# Substitutions in an Antibody Fv Against Argininosuccinate Lyase

The target is argininosuccinate lyase from Jonesia, possibly a single domain of it.

Target sequence: MASTRMTHTRHHAPRKVSVWGGRFRDADAFMTYLDITSREGKPMSSDFLTDVRLGDYNLDAAEAVHGDINAGLIRLSHARSFANAVRAQLPENGKINALYAIYDLDASDVRVVEQSRMQLLGVFDYEVG

Starting antibody Fv, heavy (H:) and light (L:) chains, each numbered sequentially: VH: QVQLVESGGGVVQPGRSLRLSCAASGFTFKDYWMHWVRQTPDRGLEWVAIIGLSNSVKFYADSVKGRFTISRDNYKNTLYLQMNSLRAEDTAVYFCARQKRDEDSGSALDYWGQGTLVTVSS VL: DIQMTQSPSTLSASVGDRVTITCRASQSVSDRLAWYQQKPGKAPKLLIYKASTLQTGVPSRFSGSGSGTEFTLTISGLQPDDFVTYYCLQGDNPRTFGQGTKVEIK

Folding the sequences together gives this model.
Amino acid sequence: MASTRMTHTRHHAPRKVSVWGGRFRDADAFMTYLDITSREGKPMSSDFLTDVRLGDYNLDAAEAVHGDINAGLIRLSHARSFANAVRAQLPENGKINALYAIYDLDASDVRVVEQSRMQLLGVFDYEVG
Amino acid sequence: QVQLVESGGGVVQPGRSLRLSCAASGFTFKDYWMHWVRQTPDRGLEWVAIIGLSNSVKFYADSVKGRFTISRDNYKNTLYLQMNSLRAEDTAVYFCARQKRDEDSGSALDYWGQGTLVTVSS
Amino acid sequence: DIQMTQSPSTLSASVGDRVTITCRASQSVSDRLAWYQQKPGKAPKLLIYKASTLQTGVPSRFSGSGSGTEFTLTISGLQPDDFVTYYCLQGDNPRTFGQGTKVEIK
Repeated sequence: MASTRMTHTRHHAPRKVSVWGGRFRDADAFMTYLDITSREGKPMSSDFLTDVRLGDYNLDAAEAVHGDINAGLIRLSHARSFANAVRAQLPENGKINALYAIYDLDASDVRVVEQSRMQLLGVFDYEVG
Repeated sequence: QVQLVESGGGVVQPGRSLRLSCAASGFTFKDYWMHWVRQTPDRGLEWVAIIGLSNSVKFYADSVKGRFTISRDNYKNTLYLQMNSLRAEDTAVYFCARQKRDEDSGSALDYWGQGTLVTVSS
Repeated sequence: DIQMTQSPSTLSASVGDRVTITCRASQSVSDRLAWYQQKPGKAPKLLIYKASTLQTGVPSRFSGSGSGTEFTLTISGLQPDDFVTYYCLQGDNPRTFGQGTKVEIK
């Protein structure tokens, strides 16, 4: 069944992309952090959603990068229009090796817990193409 | 006994689409990360994509990004690869593979299907 | 992307020989390295994972060593069924394979 049924209208913002950055030992650790699963009878969630109090979002509008961030940025969908803006927000070399981008979402007012593994780098305008 | 069975391969023209399926049995499919890997005689094995426990996390090889979509249906115990805008260089045998589950597995692929042939030719 | 360079591409040996196959990574992959055997017309079979751990059911004549950027698969006492192709795979994303080593009977 499609997971795109609309439960994510709170932060919906056409042509905005919200991008988080973090650091993970390897790609499997990052995938574990992002995986949405059910635990102890609680609603489906992830460690990402525990840290980033976003609520539901459109999983089909999300992309993840792990490893070489500069190379990974170029490979994001629609990256031509916003990659340089993201690059300007990257911290010092080696501190971030993971990105999570969610399209059509403005997370600028979303609260992030103090000990979050990922922090919002920014919300950027993007162009389809 | 763990089994992975691919299907949906065939001969198609460049620019067309195919959808591959991988039927899983003999293990708890929803608890395993799953992969697609392809092989040609001249280029050997090439990793294609990985999917997490749900459709929430996916990574792709650069050669297929934007054209291929990995997905899974945990109710049907089935992994999918939607292949769009096919090119001659996508001609290969496509395998599905299961990632070994424990944290200390080194991300190894412990069980593979037998493969399904995709031929992209005029 | 991490490039895996596997050598040799082809290796000639006799039954009973000890052979060594090497994979080099263009940057460290720690111990996230696996070795596979592939018989003609069949899917790859996992032999070694985490650089040196033998997969259940694999004969003890297969062994792996290395970490970081250099890894070896050793086959001690080659058997007739071992004259097939071997691949390494590094476990970071994107996963990348070595180009393979075909072990041929001399």

All structures and all changes in binding described here were computed with a structure prediction model, not measured in the lab.

## Round 1: H:L53Q

The first substitution, H:L53Q, fell in CDR-H2. H:Leu53 packed against target Asp35 and Thr37, and its backbone hydrogen-bonded to Asp35.

Against the target, H:L53Q was predicted to make for a better binder, so Gln53 entered the parent sequence. The backbone hydrogen bond to Asp35 remained, as did the packing on Thr37, while the side chain no longer packed on Asp35. A likely reason is that a polar side chain suits this polar, acidic patch better than a greasy one.

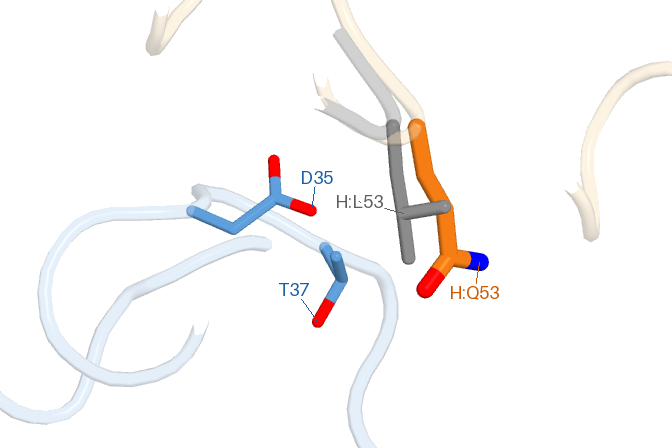
Close-up of H:L53Q with target residues Asp35 and Thr37 in blue, the old side chain in gray and the new one in orange. These views use one predicted model apiece and draw its polar contacts as dashes; the text goes by what most predictions agree on, which may be fewer bonds.

## Round 2: H:I50Q

H:I50Q also lay in CDR-H2. H:Ile50 packed on target Met31, a hydrophobic contact.

Our model suggested that H:I50Q did not appreciably affect recognition of the target, and the parent sequence kept Ile50. Gln50 still packed on Met31, although nearby H:Val57 lost its contact with Asp35. Perhaps the long, flexible glutamine replaced enough of isoleucine's contact to leave the balance even.

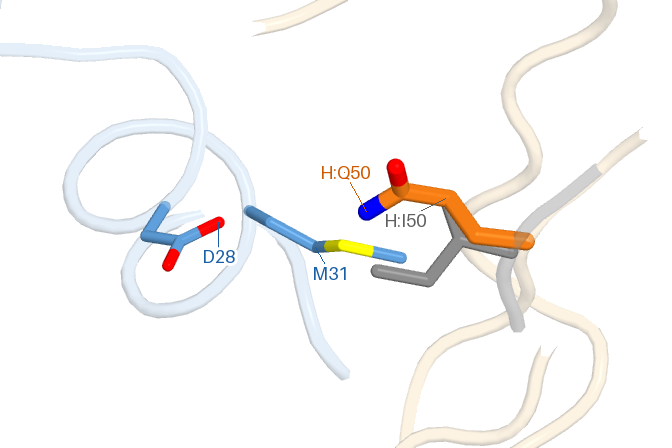
Close-up of H:I50Q with target residues Asp28 and Met31.

## Round 3: H:V57R/L:R32Q

This round paired H:V57R in CDR-H2 with L:R32Q in CDR-L1. H:Val57 packed on target Met31, Leu34 and Asp35. L:Arg32 formed a salt bridge with target Asp26, though it also sat near the like-charged Arg25.

There was reason to expect, from the prediction, that H:V57R/L:R32Q made binding to the target much weaker; the parent sequence was retained. Neither new side chain could be placed reliably. One plausible contribution is the burden of a large, charged arginine where a small hydrophobic residue had packed, but the loss cannot be divided between the two substitutions.

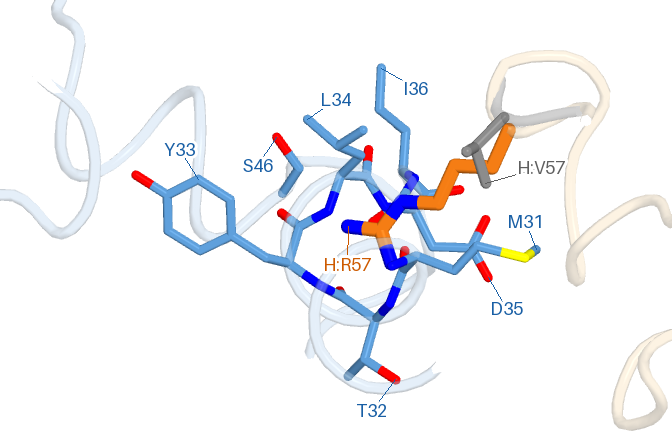
Close-up of H:V57R, laid onto the earlier design's pose, near target residues Met31, Leu34 and Asp35.

## Round 4: H:S107Q

H:S107Q changed CDR-H3, where the short side chain of H:Ser107 hydrogen-bonded to target Asp28.

Modelled binding of the target after H:S107Q deteriorated, and Ser107 stayed in the parent sequence. Yet Gln107 hydrogen-bonded to both Asp26 and Asp28 and packed on the latter. The contacts therefore do not explain the result; the cost of fitting a longer side chain is only a possibility. Counting hydrogen bonds is not enough to rank a variant.

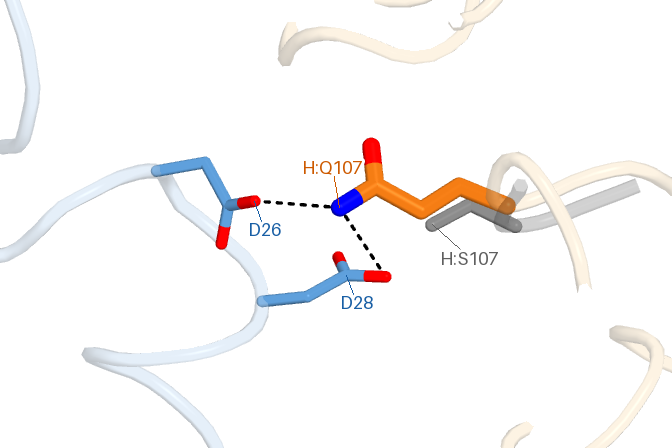
Close-up of H:S107Q with target residues Asp26 and Asp28.

## Round 5: H:Q99R/L:N93F

Two CDR3 loops changed together: H:Q99R in CDR-H3 and L:N93F in CDR-L3. H:Gln99 hydrogen-bonded to target Asp28, and L:Asn93 packed on target Ala27.

With H:Q99R/L:N93F introduced, the predicted affinity of the binder for the target fell, and neither substitution was kept. Arg99 formed a salt bridge with Asp28, and Phe93 still packed on Ala27. On paper these contacts look at least as good as the old ones, so they do not account for the decline, nor do they show which substitution caused it.

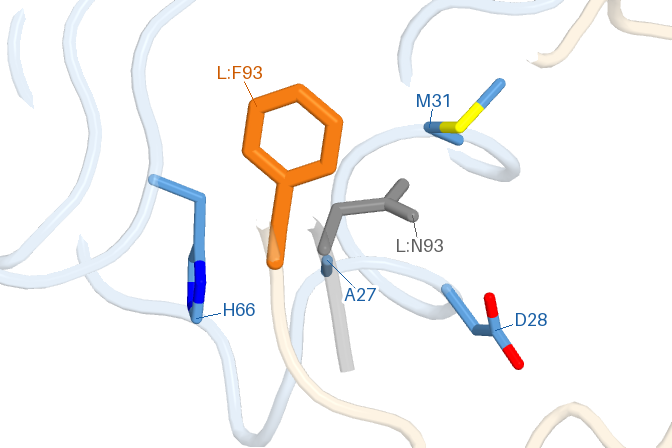
Close-up of L:N93F with target residues Ala27, Asp28, Met31 and His66.

## Round 6: H:N55Y/H:S107Y

Here H:N55Y in CDR-H2 was combined with H:S107Y in CDR-H3. H:Asn55 made only marginal contact with target Leu59, whereas H:Ser107 hydrogen-bonded to target Asp28.

The H:N55Y/H:S107Y variant's binding to the target was predicted to underperform the running best by a wide margin, leaving the parent sequence as it was. Neither tyrosine settled into a dependable position. Two bulky aromatic rings may have been hard to accommodate, but their separate effects are unknown.

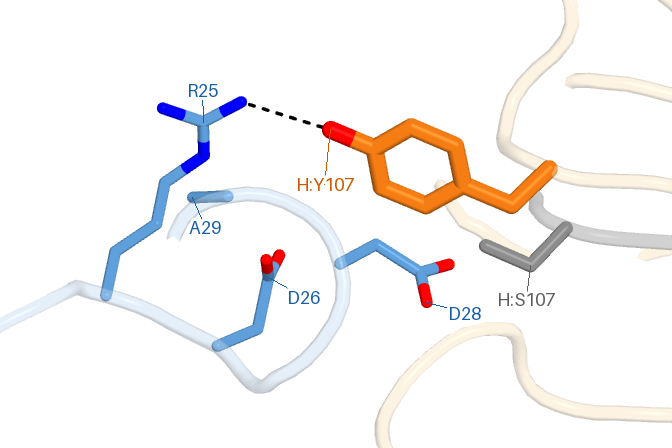
Close-up of H:S107Y with target residues Arg25, Asp26, Asp28 and Ala29.

## Round 7: H:V57F

H:V57F returned to the CDR-H2 position where H:Val57 packed on target Met31, Leu34 and Asp35, this time as a single substitution.

Against the target, H:V57F was predicted to make for a much worse binder, and Val57 remained. Phe57 kept its contacts with Met31 and Leu34 and added Ala64, but lost Asp35. Since hydrophobic character was preserved, size is the likelier problem: the site seems to have little room for anything much larger than valine.

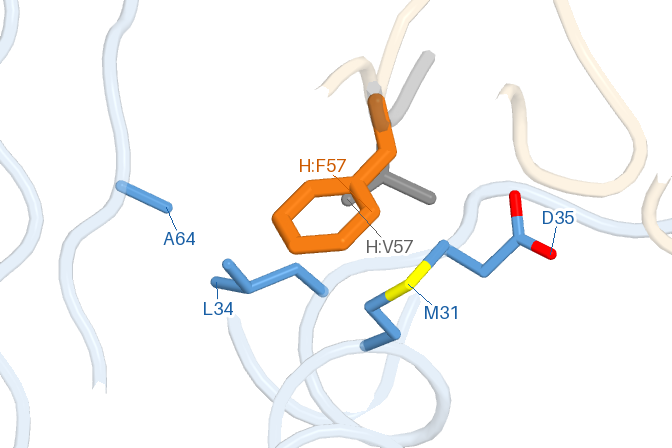
Close-up of H:V57F with target residues Met31, Leu34, Asp35 and Ala64.

## Round 8: L:R95L

L:R95L altered CDR-L3, where L:Arg95 formed a salt bridge with target Asp28.

Our model suggested that L:R95L severely hindered recognition of the target, so Arg95 was retained. Leu95 made no steady contact with the target. The probable reason is simple: leucine carries no charge with which to answer the aspartate.

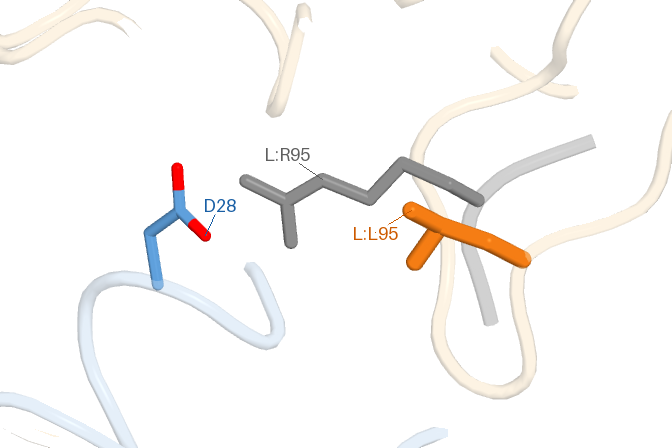
Close-up of L:R95L with target residue Asp28.

## Round 9: L:N93D

L:N93D revisited CDR-L3, where L:Asn93 packed on target Ala27.

There was reason to expect, from the prediction, that L:N93D made binding to the target stronger, and Asp93 joined Gln53 in the parent sequence. The new side chain formed a salt bridge with target Arg75, hydrogen-bonded to the backbone of His66 and packed on that residue. L:Pro94 also came to pack on Arg75. The gain probably reflects the negative charge, newly placed beside a positive one.

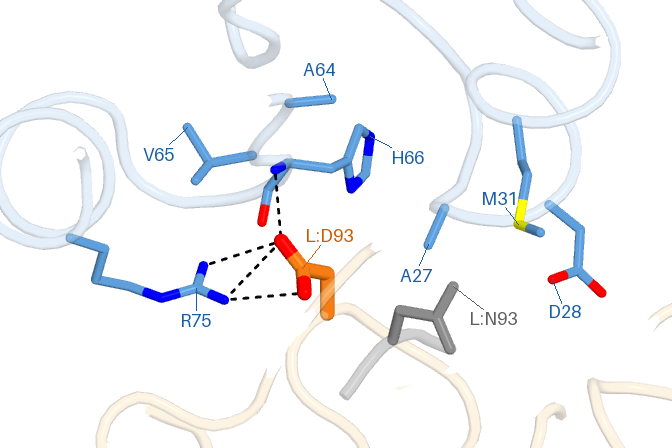
Close-up of L:N93D with target residues including Ala27, His66 and Arg75.

## Round 10: L:R95Y

L:R95Y tested an aromatic, polar side chain at the position where L:Arg95 formed its salt bridge with target Asp28.

Predicted binding of the target after L:R95Y deteriorated sharply, and Arg95 stayed. Tyr95 did hydrogen-bond to Asp28, but the salt bridge was gone, and L:Asp93 lost its hydrogen bond to the backbone of His66. As with leucine, the missing positive charge is the likely common factor.

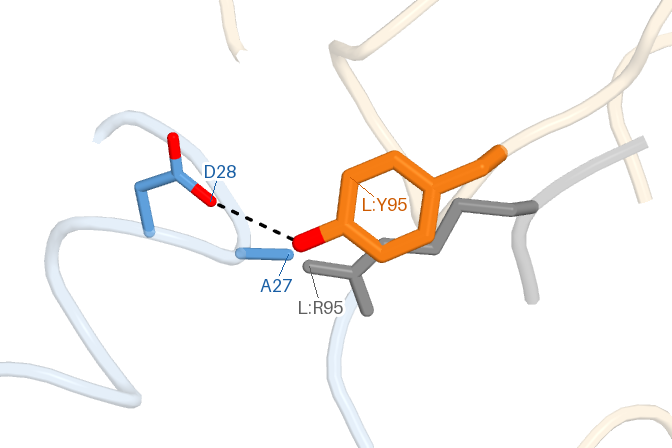
Close-up of L:R95Y with target residues Ala27 and Asp28.

## Round 11: H:W33F/H:G52P

This round joined H:W33F in CDR-H1 to H:G52P in CDR-H2. H:Trp33 packed on target Asp28, Met31 and Thr32 and hydrogen-bonded to Asp35. H:Gly52 only grazed Met31 and Asp35.

With H:W33F/H:G52P introduced, the predicted affinity of the binder for the target rose, and both substitutions were carried forward. Phe33 kept its packing on Asp28 and Met31 but gave up the hydrogen bond to Asp35. Pro52 packed on Met31 and Asp35, while H:Ser54 gained hydrogen bonds to Asp35 through both backbone and side chain. These new contacts may have outweighed the losses, which included the salt bridge from L:Arg32 to Asp26. The two contributions remain unseparated.

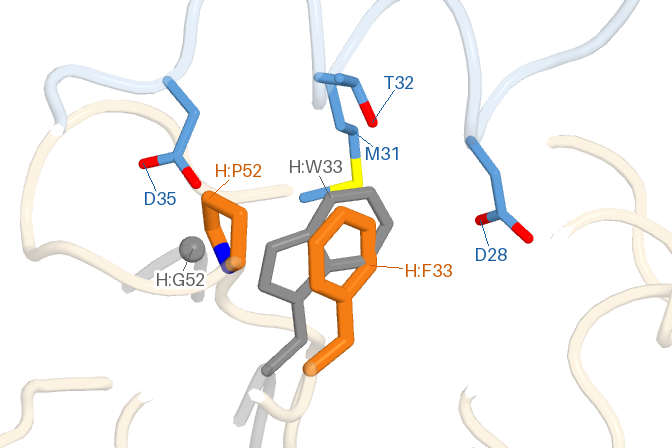
Close-up of H:W33F/H:G52P with target residues Asp28, Met31, Thr32 and Asp35.

## Round 12: H:F59Y/H:Q99R

H:F59Y in CDR-H2 was tried with H:Q99R in CDR-H3. H:Phe59 packed on target Met31, Ala64 and Val65; H:Gln99 hydrogen-bonded to target Asp28.

The H:F59Y/H:Q99R variant's binding to the target was predicted to fall far below the running best, and the parent sequence did not change. Tyr59 packed on Ala27, Met31 and Ala64, losing Val65, and Arg99 formed a salt bridge with Asp28. H:Ser56 lost its hydrogen bond to the backbone of Ile36. These shifts seem too modest to explain so large a drop, and the pair leaves the blame undivided.

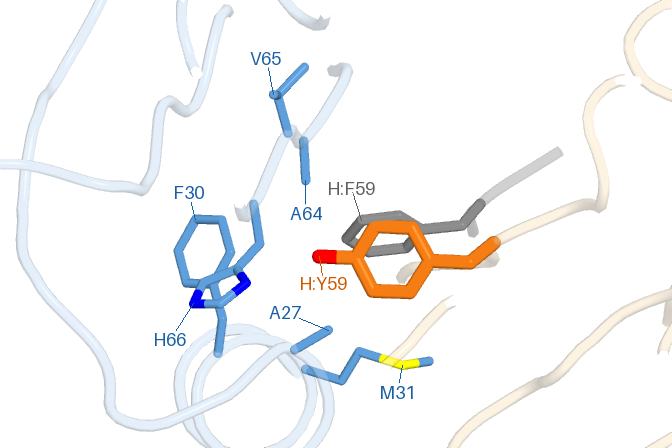
Close-up of H:F59Y with target residues including Ala27, Met31, Ala64 and Val65.

## Round 13: H:I51F

H:I51F changed a CDR-H2 residue, H:Ile51, that scarcely met the target, touching only Met31.

Against the target, H:I51F was predicted to make for a far worse binder, so Ile51 was kept. Phe51 held no steady target contact, but its neighbors shifted: H:Ser56 lost its hydrogen bond to the backbone of Ile36, H:Val57 traded Met31 for Tyr100, and the backbone of H:Tyr60 lost its hydrogen bond to Arg75. The larger ring probably disturbed the loop, showing that a residue with little contact of its own can still matter.

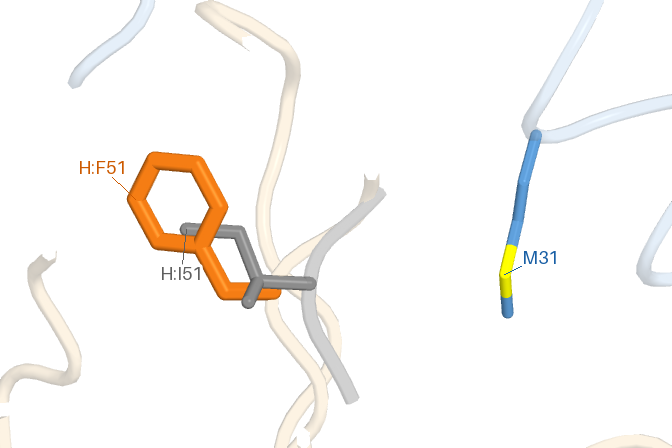
Close-up of H:I51F with target residue Met31.

## Round 14: H:S56Y

H:S56Y also lay in CDR-H2. H:Ser56 hydrogen-bonded to target Asp35 and to the backbone of Ile36, and packed on both residues.

Our model suggested that H:S56Y strongly hindered recognition of the target, and Ser56 was retained. Tyr56 packed on Ile36 and Leu59, but both hydrogen bonds disappeared. The likely lesson is that added aromatic surface did not repay the lost polar contacts.

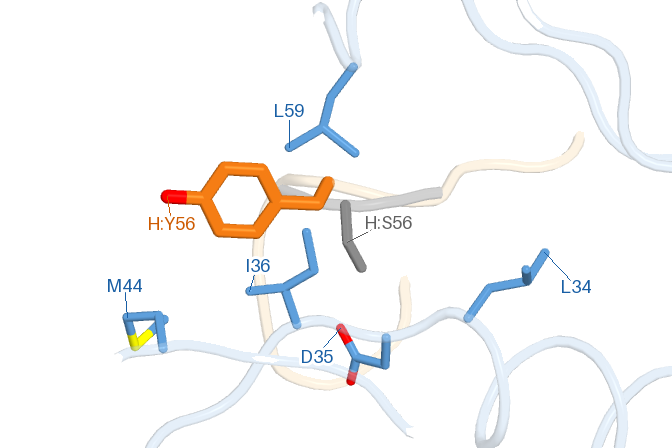
Close-up of H:S56Y with target residues including Asp35, Ile36 and Leu59.

## The final design

The best design was the parent sequence from round 11, carrying H:L53Q, L:N93D, H:W33F and H:G52P. It was predicted to bind far better than the starting antibody.

Final sequence: VH: QVQLVESGGGVVQPGRSLRLSCAASGFTFKDYFMHWVRQTPDRGLEWVAIIPQSNSVKFYADSVKGRFTISRDNYKNTLYLQMNSLRAEDTAVYFCARQKRDEDSGSALDYWGQGTLVTVSS VL: DIQMTQSPSTLSASVGDRVTITCRASQSVSDRLAWYQQKPGKAPKLLIYKASTLQTGVPSRFSGSGSGTEFTLTISGLQPDDFVTYYCLQGDDPRTFGQGTKVEIK

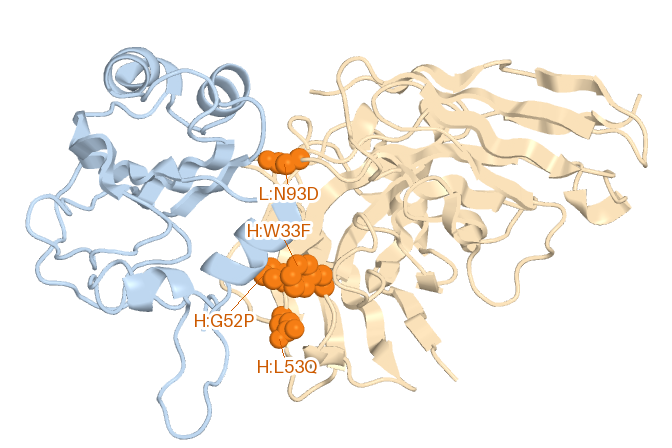
The whole final complex, with the target in pale blue, the binder in pale orange and the side chains that differ from the start as orange spheres.

## What this target wants from a binder

The predictions favor a binder that matches charge at two places. L:95 should be arginine, facing target Asp28, since neither leucine nor tyrosine sufficed. L:93 should be aspartate, which reaches Arg75 and His66; phenylalanine there was tested only alongside another substitution.

In CDR-H2, the predictions favor compact side chains around target Met31 and Asp35: valine at H:57, isoleucine at H:51 and serine at H:56, where larger aromatic residues fared much worse. Glutamine suits H:53, while H:50 tolerates either isoleucine or glutamine. Phenylalanine at H:33 and proline at H:52 are favored as a pair, with their individual merits unresolved.

In CDR-H3, serine is favored over glutamine at H:107, even though glutamine made more contacts. Arginine at H:99 appeared only in losing pairs, as did tyrosine at H:59, so caution is warranted, not a firm rule. Above all, the predictions advise against adding bulk to CDR-H2 merely to gain contact, and against giving up the positive charge at L:95.